The binder covered a surface of the Helicobacter ribosomal silencing factor RsfS that ran from a set of strands, across neighbouring loops, to a helix near the C-terminus. Aromatic side chains lay along this surface, with acidic groups on and around the strands and lysines on the helix. The starting design, an 86-residue minibinder, met it with two helices.

Target sequence: MQENRQEAIEVICQIIEDKKGEDIEIFNLKDTDYFVDFVVIATALIDRHAMALLEELKKQLKAKGESFFHIDEENPDWIVIDLGDIIVHLFTENQRKKFNLEEFLQKLLQEKERKDKNV

Starting binder sequence: SEEEEELEIRIKSRRRFKSYLKESSRLYVEFINELKEELEEEGEEDEEELEELEELEEEFIEAILAMIKRAAEELERAERRRRRRR

Predicted starting complex, target first:
């Protein structure tokens, strides 16, 4: 069952890479207190590129049977895609650097490691 | 019917997405507070750095609240359609 989600993540990353999305980061948060199991973060060059990445993800993932629970695309400099157990964030570079979700998620992972060592 | 099933899925999905955004906001605030504490522990508090963290927190929360509002509006529209079909 988790193997199917790893395959979905690999497909997501391949789609983003093929369409020239950059700096793909994957966070496995399954053993943390976070609400979803996986987060994927990628950088788009400009607003139009972010929308193109989104459209390709929709096209190919729907063809593979993925359900899109919600998409927030109001502001193309930060698009949020909810696939259920996987959240995909598409940022322009400036927005990605500003919010620094990577460091936030890394701290969540570090806190889980500390709790495991103290048990 | 298929339309009723699709409507129920959309309502459930919007509620779930809102919950995700709310929990993420709570954890992000804790993350910013930890960064502020680390600056204080280093003994070199720069007012500009602290202000930047506060502004970052405000901008993050504002963006998340806007996403929650958009999801809530979609949920309200879906619930109105469900009531009309009753």
């Amino acid at each position: 069952m988790q193997e199917n989600r790893q395959e979905a993540i690999e497909v997501i990353c391949q789609i983003i890479e093929d369409k020239k999305g950059e700096d793909i980061e994957i966070f496995n948060l399954k053993d943390t207190d976070y609400f979803v199991d996986f987060v994927v973060i990628a950088t788009a060059l400009i607003d139009r590129h972010a929308m193109a990445l989104l459209e390709e993800l929709k096209k190919q993932l729907k063809a593979k049977g993925e359900s899109f629970f919600h998409i927030d695309e109001e502001n193309p400099d930060w698009i949020v895609i909810d696939l259920g157990d996987i959240i995909v964030h598409l940022f322009t570079e400036n927005q990605r650097k500003k919010f620094n979700l990577e460091e936030f998620l890394q701290k969540l992972l570090q806190e889980k490691e500390r709790k495991d060592k103290n048990v | 019917s298929e339309e009723e099933e699709e409507l129920e899925i959309r309502i459930k999905s919007r509620r779930r997405f809102k919950s995700y955004l709310k929990e993420s906001s709570r954890l992000y605030v804790e993350f910013i507070n930890e960064l502020k504490e680390e600056l204080e522990e280093e003994g070199e508090e720069d007012e500009e750095e602290l202000e930047e963290l506060e502004e970052l927190e405000e901008e993050f929360i504002e963006a998340i609240l806007a996403m929650i509002k958009r999801a809530a509006e979609e949920l309200e529209r879906a619930e109105r359609r469900r009531r009309r079909r009753r």

All structures were computed, as was every gain, loss or preservation of binding; nothing was measured. A script chose the substitutions and made each set in the best design so far, called the incumbent.

At the start, the binder's first helix placed Arg16 and Phe17 by the target's strands, Tyr20 against the loop holding target Tyr34, and Leu27, Tyr28 and Phe31 around target Phe104. From the second helix, binder Leu56, Glu59 and Phe60 met target Phe99, while binder Phe60, Ala63 and Met67 lay against target Trp78.

The first design, the L27D and E74R variant, was expected to bind the target far less tightly than the incumbent. Binder Leu27 had rested against target Tyr34 and Phe104, whereas binder Glu74 had only grazed target His70. The variant could not be placed reliably on the target, so its contacts were unknown. Burying a carboxylate between aromatic rings was the likelier cost, although the two substitutions were not tested apart.

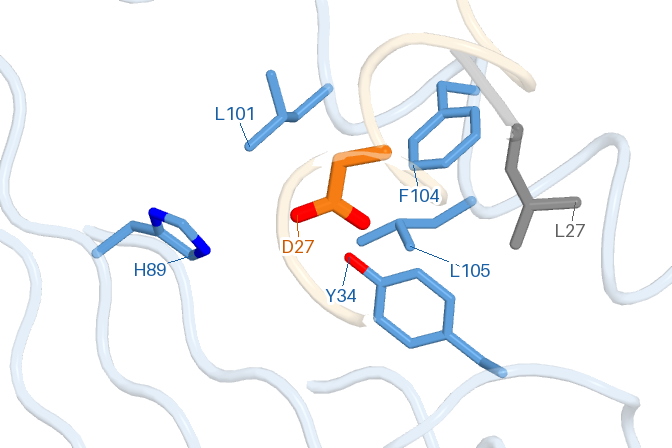
L27D overlaid on the earlier design's pose, with the old side chain in gray, the new one in orange, and target residues including Tyr34, Leu101 and Phe104 in blue. The close-ups each come from a single predicted structure, whose polar contacts are dashed; the text counts only contacts that most of the models share.

Y20L, L27H, Y28K and L56E in the binder, when compared with the incumbent, produced much looser predicted binding. Binder Tyr20 had hydrogen-bonded to target Tyr34 and His89, and binder Tyr28 to the backbone of target Phe99. Binder Leu27 and Tyr28 had also covered target Phe104, and binder Leu56 had lain against target Lys98 and Phe99. No dependable pose emerged. Putting polar or charged groups against so much aromatic surface plausibly did the damage, but no single substitution could be blamed.

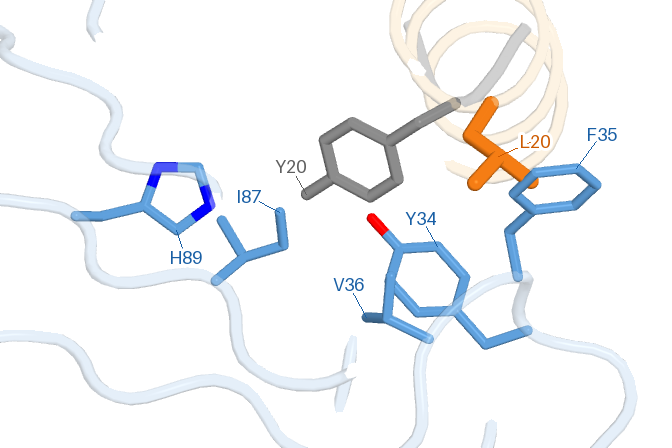
Y20L superimposed on the earlier design's pose, beside target Tyr34, Phe35, Val36, Ile87 and His89.

The computed binding verdict for R16E with L56F was a large worsening. Binder Arg16 had formed a salt bridge with target Asp82 and a hydrogen bond to the backbone of target Gly84, so glutamate would have brought a negative charge toward an acidic spot. The phenylalanine at binder position 56 might also have crowded target Lys98 and Phe99. Both ideas remained inferences, since the variant's position was uncertain.

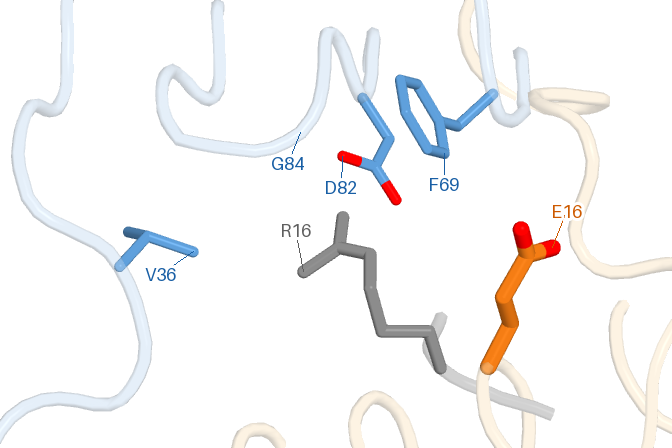
R16E laid onto the earlier design's pose, near target Val36, Phe69, Asp82 and Gly84.

The binder bearing R14Q, R16D, F17P and Y28I was predicted to engage the target far less tightly than the incumbent did. Binder Arg14 had hydrogen-bonded to target His70 and the Phe69 backbone, and binder Phe17 had sat on target His70, Val80 and Asp82. There was no trustworthy model of the new complex, and several causes were possible. Proline tends to break a helix, aspartate again put an acid near target Asp82, and isoleucine lacked the hydrogen-bonding hydroxyl of binder Tyr28.

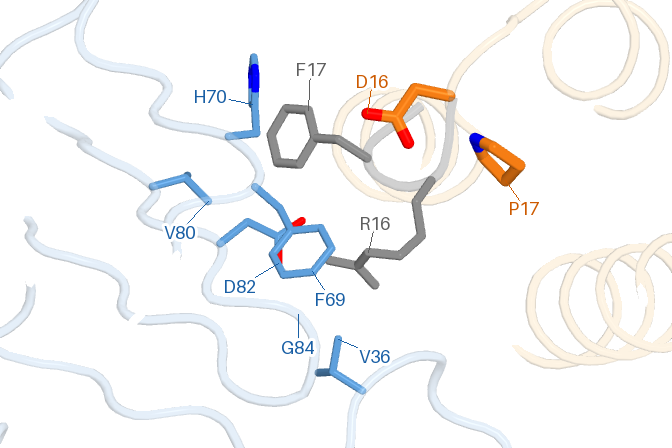
R16D and F17P, with target Phe69, His70, Val80, Asp82 and Gly84.

The F17L and S24D variant was expected to bind much less tightly than the incumbent. Leucine removed the flat ring that binder Phe17 had laid on the strands. Aspartate put a charge where the small, neutral binder Ser24 had touched and hydrogen-bonded to target Tyr34. Either could have been costly, and the pose was too uncertain to tell. The starting design remained the incumbent.

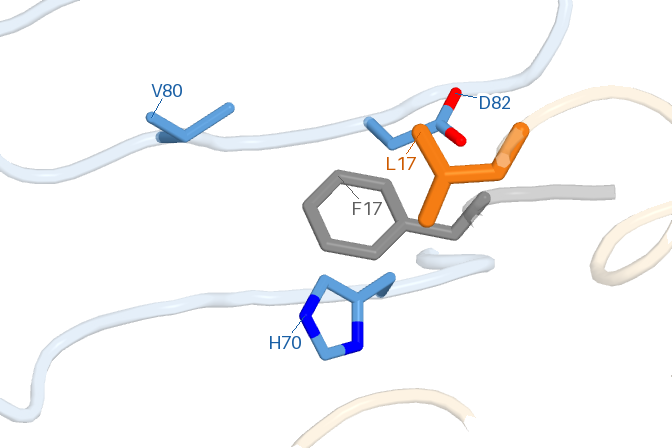
F17L beside target His70, Val80 and Asp82.

F31H and E59D in the binder produced far tighter predicted binding than the incumbent showed. Binder Phe31 had leaned on target Glu103, Phe104 and Lys107; histidine stayed against Glu103 and added a hydrogen bond to Lys107. The shorter binder Asp59 kept the salt bridge to target Lys98 and the contact with Phe99, and now packed against that lysine too. Farther off, binder Ile9 and Arg10 reached target Phe69, while binder Arg14 lost target His70 and binder Arg16 lost its salt bridge. A polar ring may have suited the charged face of the target helix, though the gain belonged to the pair. Both substitutions were carried forward.

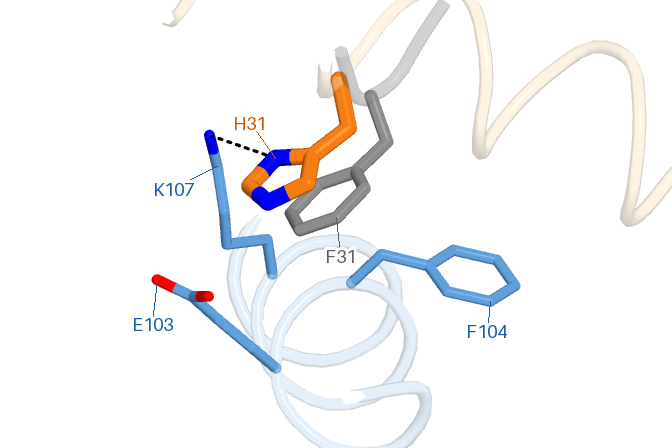
F31H beside target Glu103, Phe104 and Lys107.

For F17Y with L56V, the computed verdict was that binding held about steady. Binder Tyr17 covered target His70, Val80, Asp82 and Ile87 just as phenylalanine had, and binder Val56 still met target Lys98 and Phe99. An aromatic ring at the first site and an aliphatic group at the second apparently preserved what mattered. The incumbent was unchanged.

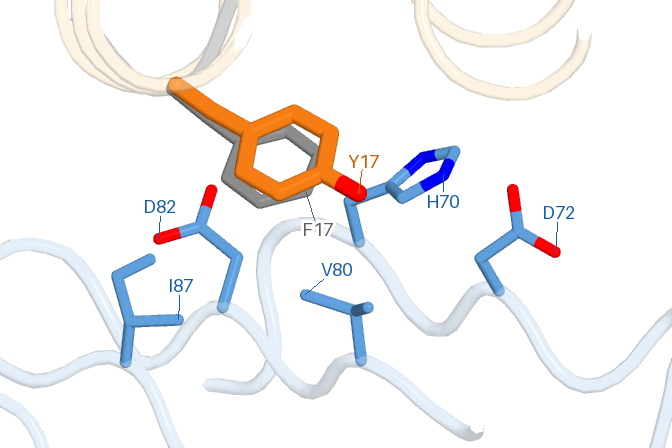
F17Y among target His70, Asp72, Val80, Asp82 and Ile87.

The binder bearing Y20G was predicted to engage the target more tightly than the incumbent did. Binder Tyr20 had contacted target Tyr34, Val36, Val39 and Ile87 and hydrogen-bonded to His89, whereas glycine only brushed target Phe35. Elsewhere, binder Ser24 settled against target Tyr34 and binder His31 gained a hydrogen bond to target Glu103, while some packing on target Phe35 and Phe69 disappeared. These contacts did not readily explain the gain; perhaps the bulky ring had hindered the seating of the helix. This design became the incumbent.

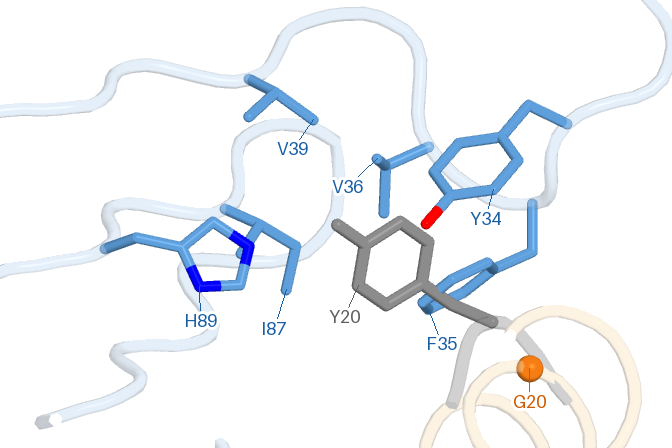
Y20G with target Tyr34, Phe35, Val36, Val39, Ile87 and His89.

The variant combining S13I, R14L, G20Q and R70Y was expected to bind far less tightly than the incumbent. Binder Arg70 had formed a salt bridge with target Asp72 and touched target Glu74, an acidic patch whose charge tyrosine could not balance. The other substitutions put hydrophobic side chains near target Phe69 and restored bulk at binder position 20. Without a credible pose or separate tests, their shares of the loss were unknown.

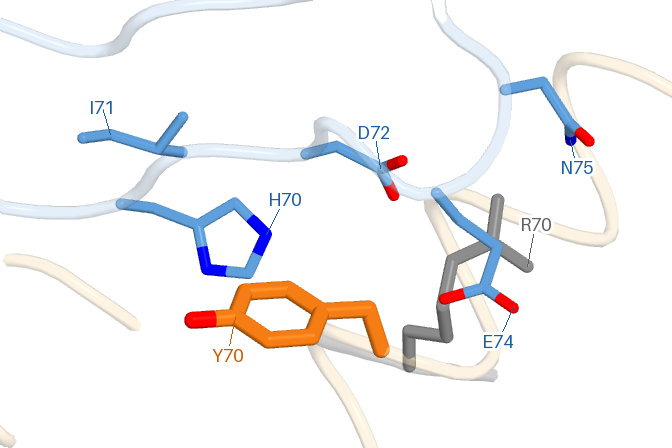
R70Y placed on the earlier design's pose, near target His70, Asp72, Glu74 and Asn75.

S13G, R14K, E34G and A71V in the binder, when compared with the incumbent, produced tighter modelled binding. Binder Arg14 had by then scarcely reached target Phe69, but lysine hydrogen-bonded to that residue's backbone and to target His70. Binder Val71 also packed against His70, which alanine had only skimmed. Binder Gly13 gave up most of serine's contact with target Phe69, and removing binder Glu34 ended both a salt bridge to target Lys107 and a close approach to the like-charged target Glu111. A better fit around target His70 was a reasonable explanation, though no substitution was isolated. All four passed into the new incumbent.

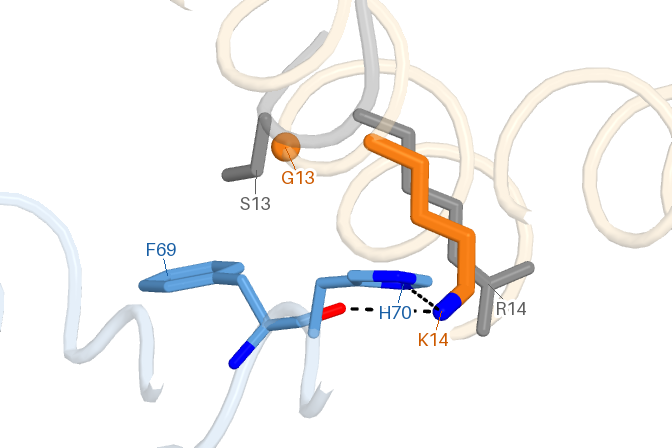
R14K and S13G beside target Phe69 and His70.

The predicted verdict on R16M with S24L was essentially unchanged binding. In the incumbent, binder Arg16 again paired with target Asp82, and it hydrogen-bonded to the backbones of target Phe35 and Gly84. Methionine traded these for contact with target Phe69. Binder Leu24 lost serine's hydrogen bond but spread across target Tyr34, Phe35 and Phe104. Added nonpolar contact may have offset the lost polar bonds. Neither substitution was kept.

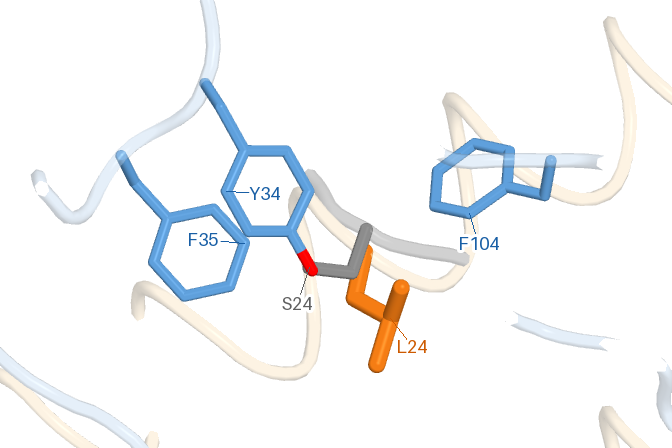
S24L among target Tyr34, Phe35 and Phe104.

The binder bearing S24L, H31Y, N33D and E58Q was modelled as engaging the target about as tightly as the incumbent did. Binder Leu24 lay against target Tyr34 and Phe104, and binder Tyr31 covered target Glu103, Phe104 and Lys107 as histidine did in the incumbent. Binder positions 33 and 58 made no lasting contact before or after. Tyrosine seemed an adequate substitute in this company, but the incumbent stayed.

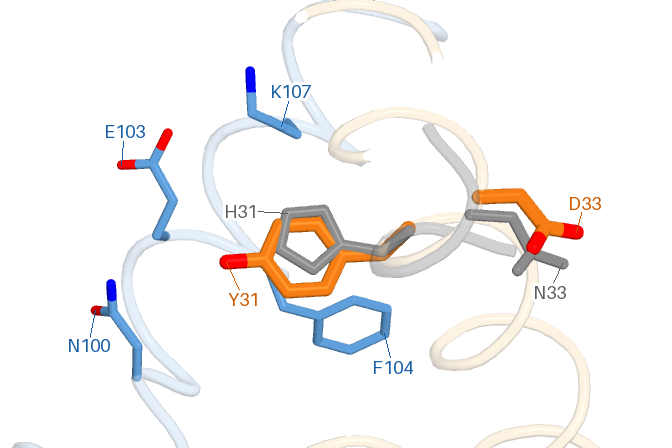
H31Y and N33D, with target Asn100, Glu103, Phe104 and Lys107.

The R16T and H31K variant was expected to bind less tightly than the incumbent. Binder Thr16 lost arginine's salt bridge and backbone hydrogen bonds and, unlike methionine earlier, found almost nothing in return. Binder Lys31 kept histidine's neighbours, but the salt bridge from binder Glu38 to target Lys107 disappeared. The short side chain at position 16, the new positive charge beside target Lys107, or both could have been responsible.

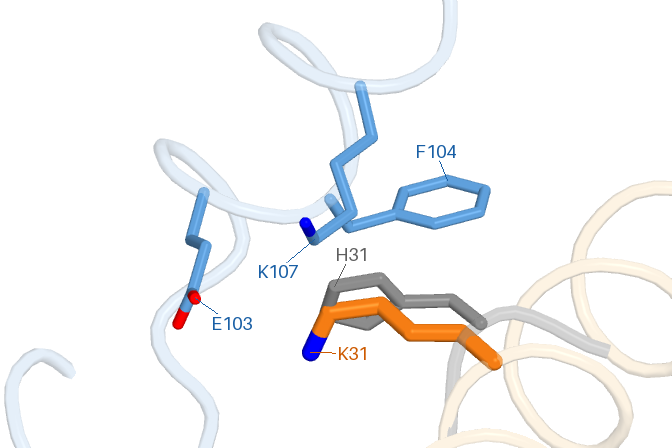
H31K beside target Glu103, Phe104 and Lys107.

F60V in the binder, set against the incumbent, produced looser predicted binding. Binder Phe60 had spanned target Trp78 and Phe99, and valine reached only Phe99. Although binder Ala63 gained contact with that residue, binder Leu56 lost it, and binder Tyr28 lost both its hydrogen bond to the Phe99 backbone and its contact with target Leu101. As a lone substitution, this suggested that the large ring both filled the site and kept its neighbours in place. Phenylalanine was retained.

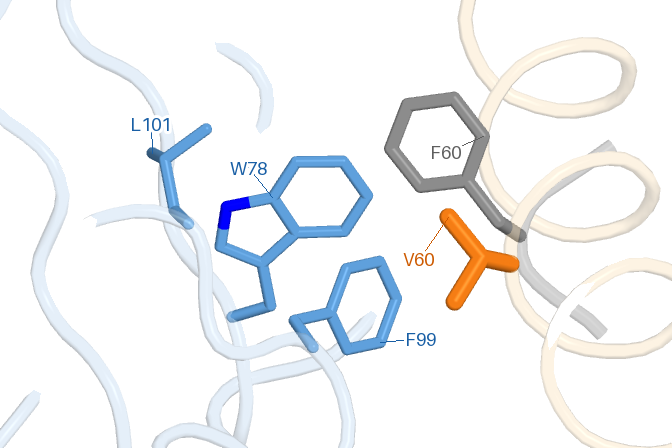
F60V with target Trp78, Phe99 and Leu101.

For L21M, the computed binding verdict was roughly steady. Leucine and methionine alike made only glancing contact with target Phe35, so this position probably contributed little directly. Binder Ile64 picked up target Trp78, while binder Lys14 lost its bond to the target backbone and binder Phe17 lost target Ile87. The substitution was not adopted.

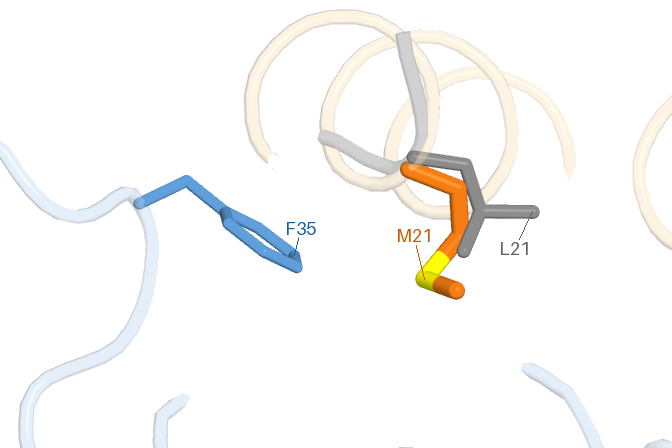
L21M near target Phe35.

The binder bearing R16K and E74Q was predicted to engage the target about as tightly as the incumbent did. Binder Lys16 kept the hydrogen bonds to the backbones of target Phe35 and Gly84 without pairing with target Asp82, and binder Gln74 gained a hydrogen bond to target His70. The salt bridge thus appeared dispensable, or else the new bond made up for it. The incumbent stood.

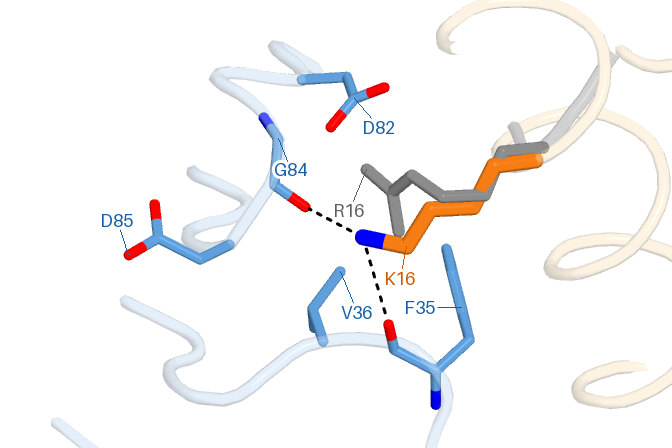
R16K with target Phe35, Val36, Asp82, Gly84 and Asp85.

The best design overall was the tenth, which carried S13G, R14K, Y20G, F31H, E34G, E59D and A71V. It was predicted to bind far more tightly than the starting design, and its interface was modelled with confidence.

Final binder sequence: SEEEEELEIRIKGKRRFKSGLKESSRLYVEHINGLKEELEEEGEEDEEELEELEELEEDFIEAILAMIKRVAEELERAERRRRRRR

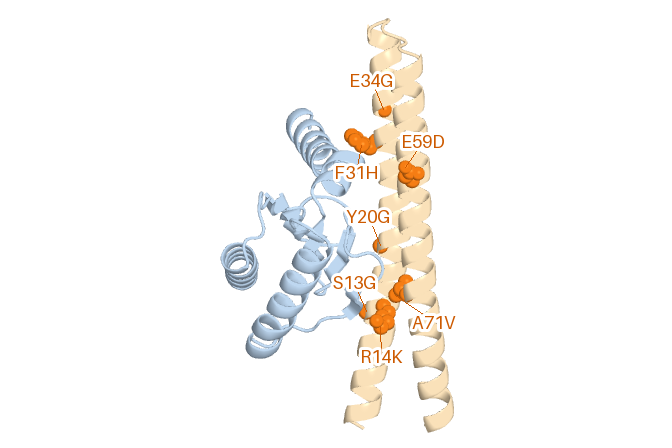
The whole final complex, with the target in pale blue, the binder in pale orange, and side chains that differ from the start as orange spheres.

The predictions favored a binder that covered the target's nonpolar surface with matching side chains. That meant a large ring at binder position 60 across target Trp78 and Phe99, an aromatic at 17 over target Val80, leucine at 27 and tyrosine at 28 against target Phe104, and leucine or valine at 56. Of these, only position 60 was tested alone. At binder position 20, glycine was favored over tyrosine despite touching less, while position 24 accepted serine or leucine.

Around that core, the favored binder had a neutral ring at 31, aspartate at 59 for target Lys98, arginine at 70 for target Asp72, and lysine at 14 and valine at 71 by target His70. Position 16 fared best with a long side chain, whether arginine, lysine or methionine. The predictions disfavored shrinking binder Phe60 and, on the weaker evidence of combined substitutions, acids or threonine at 16, proline at 17, lysine at 31, loss of the positive charge at 70, and charged groups at 24, 27, 28 or 56 against the target's aromatic rings.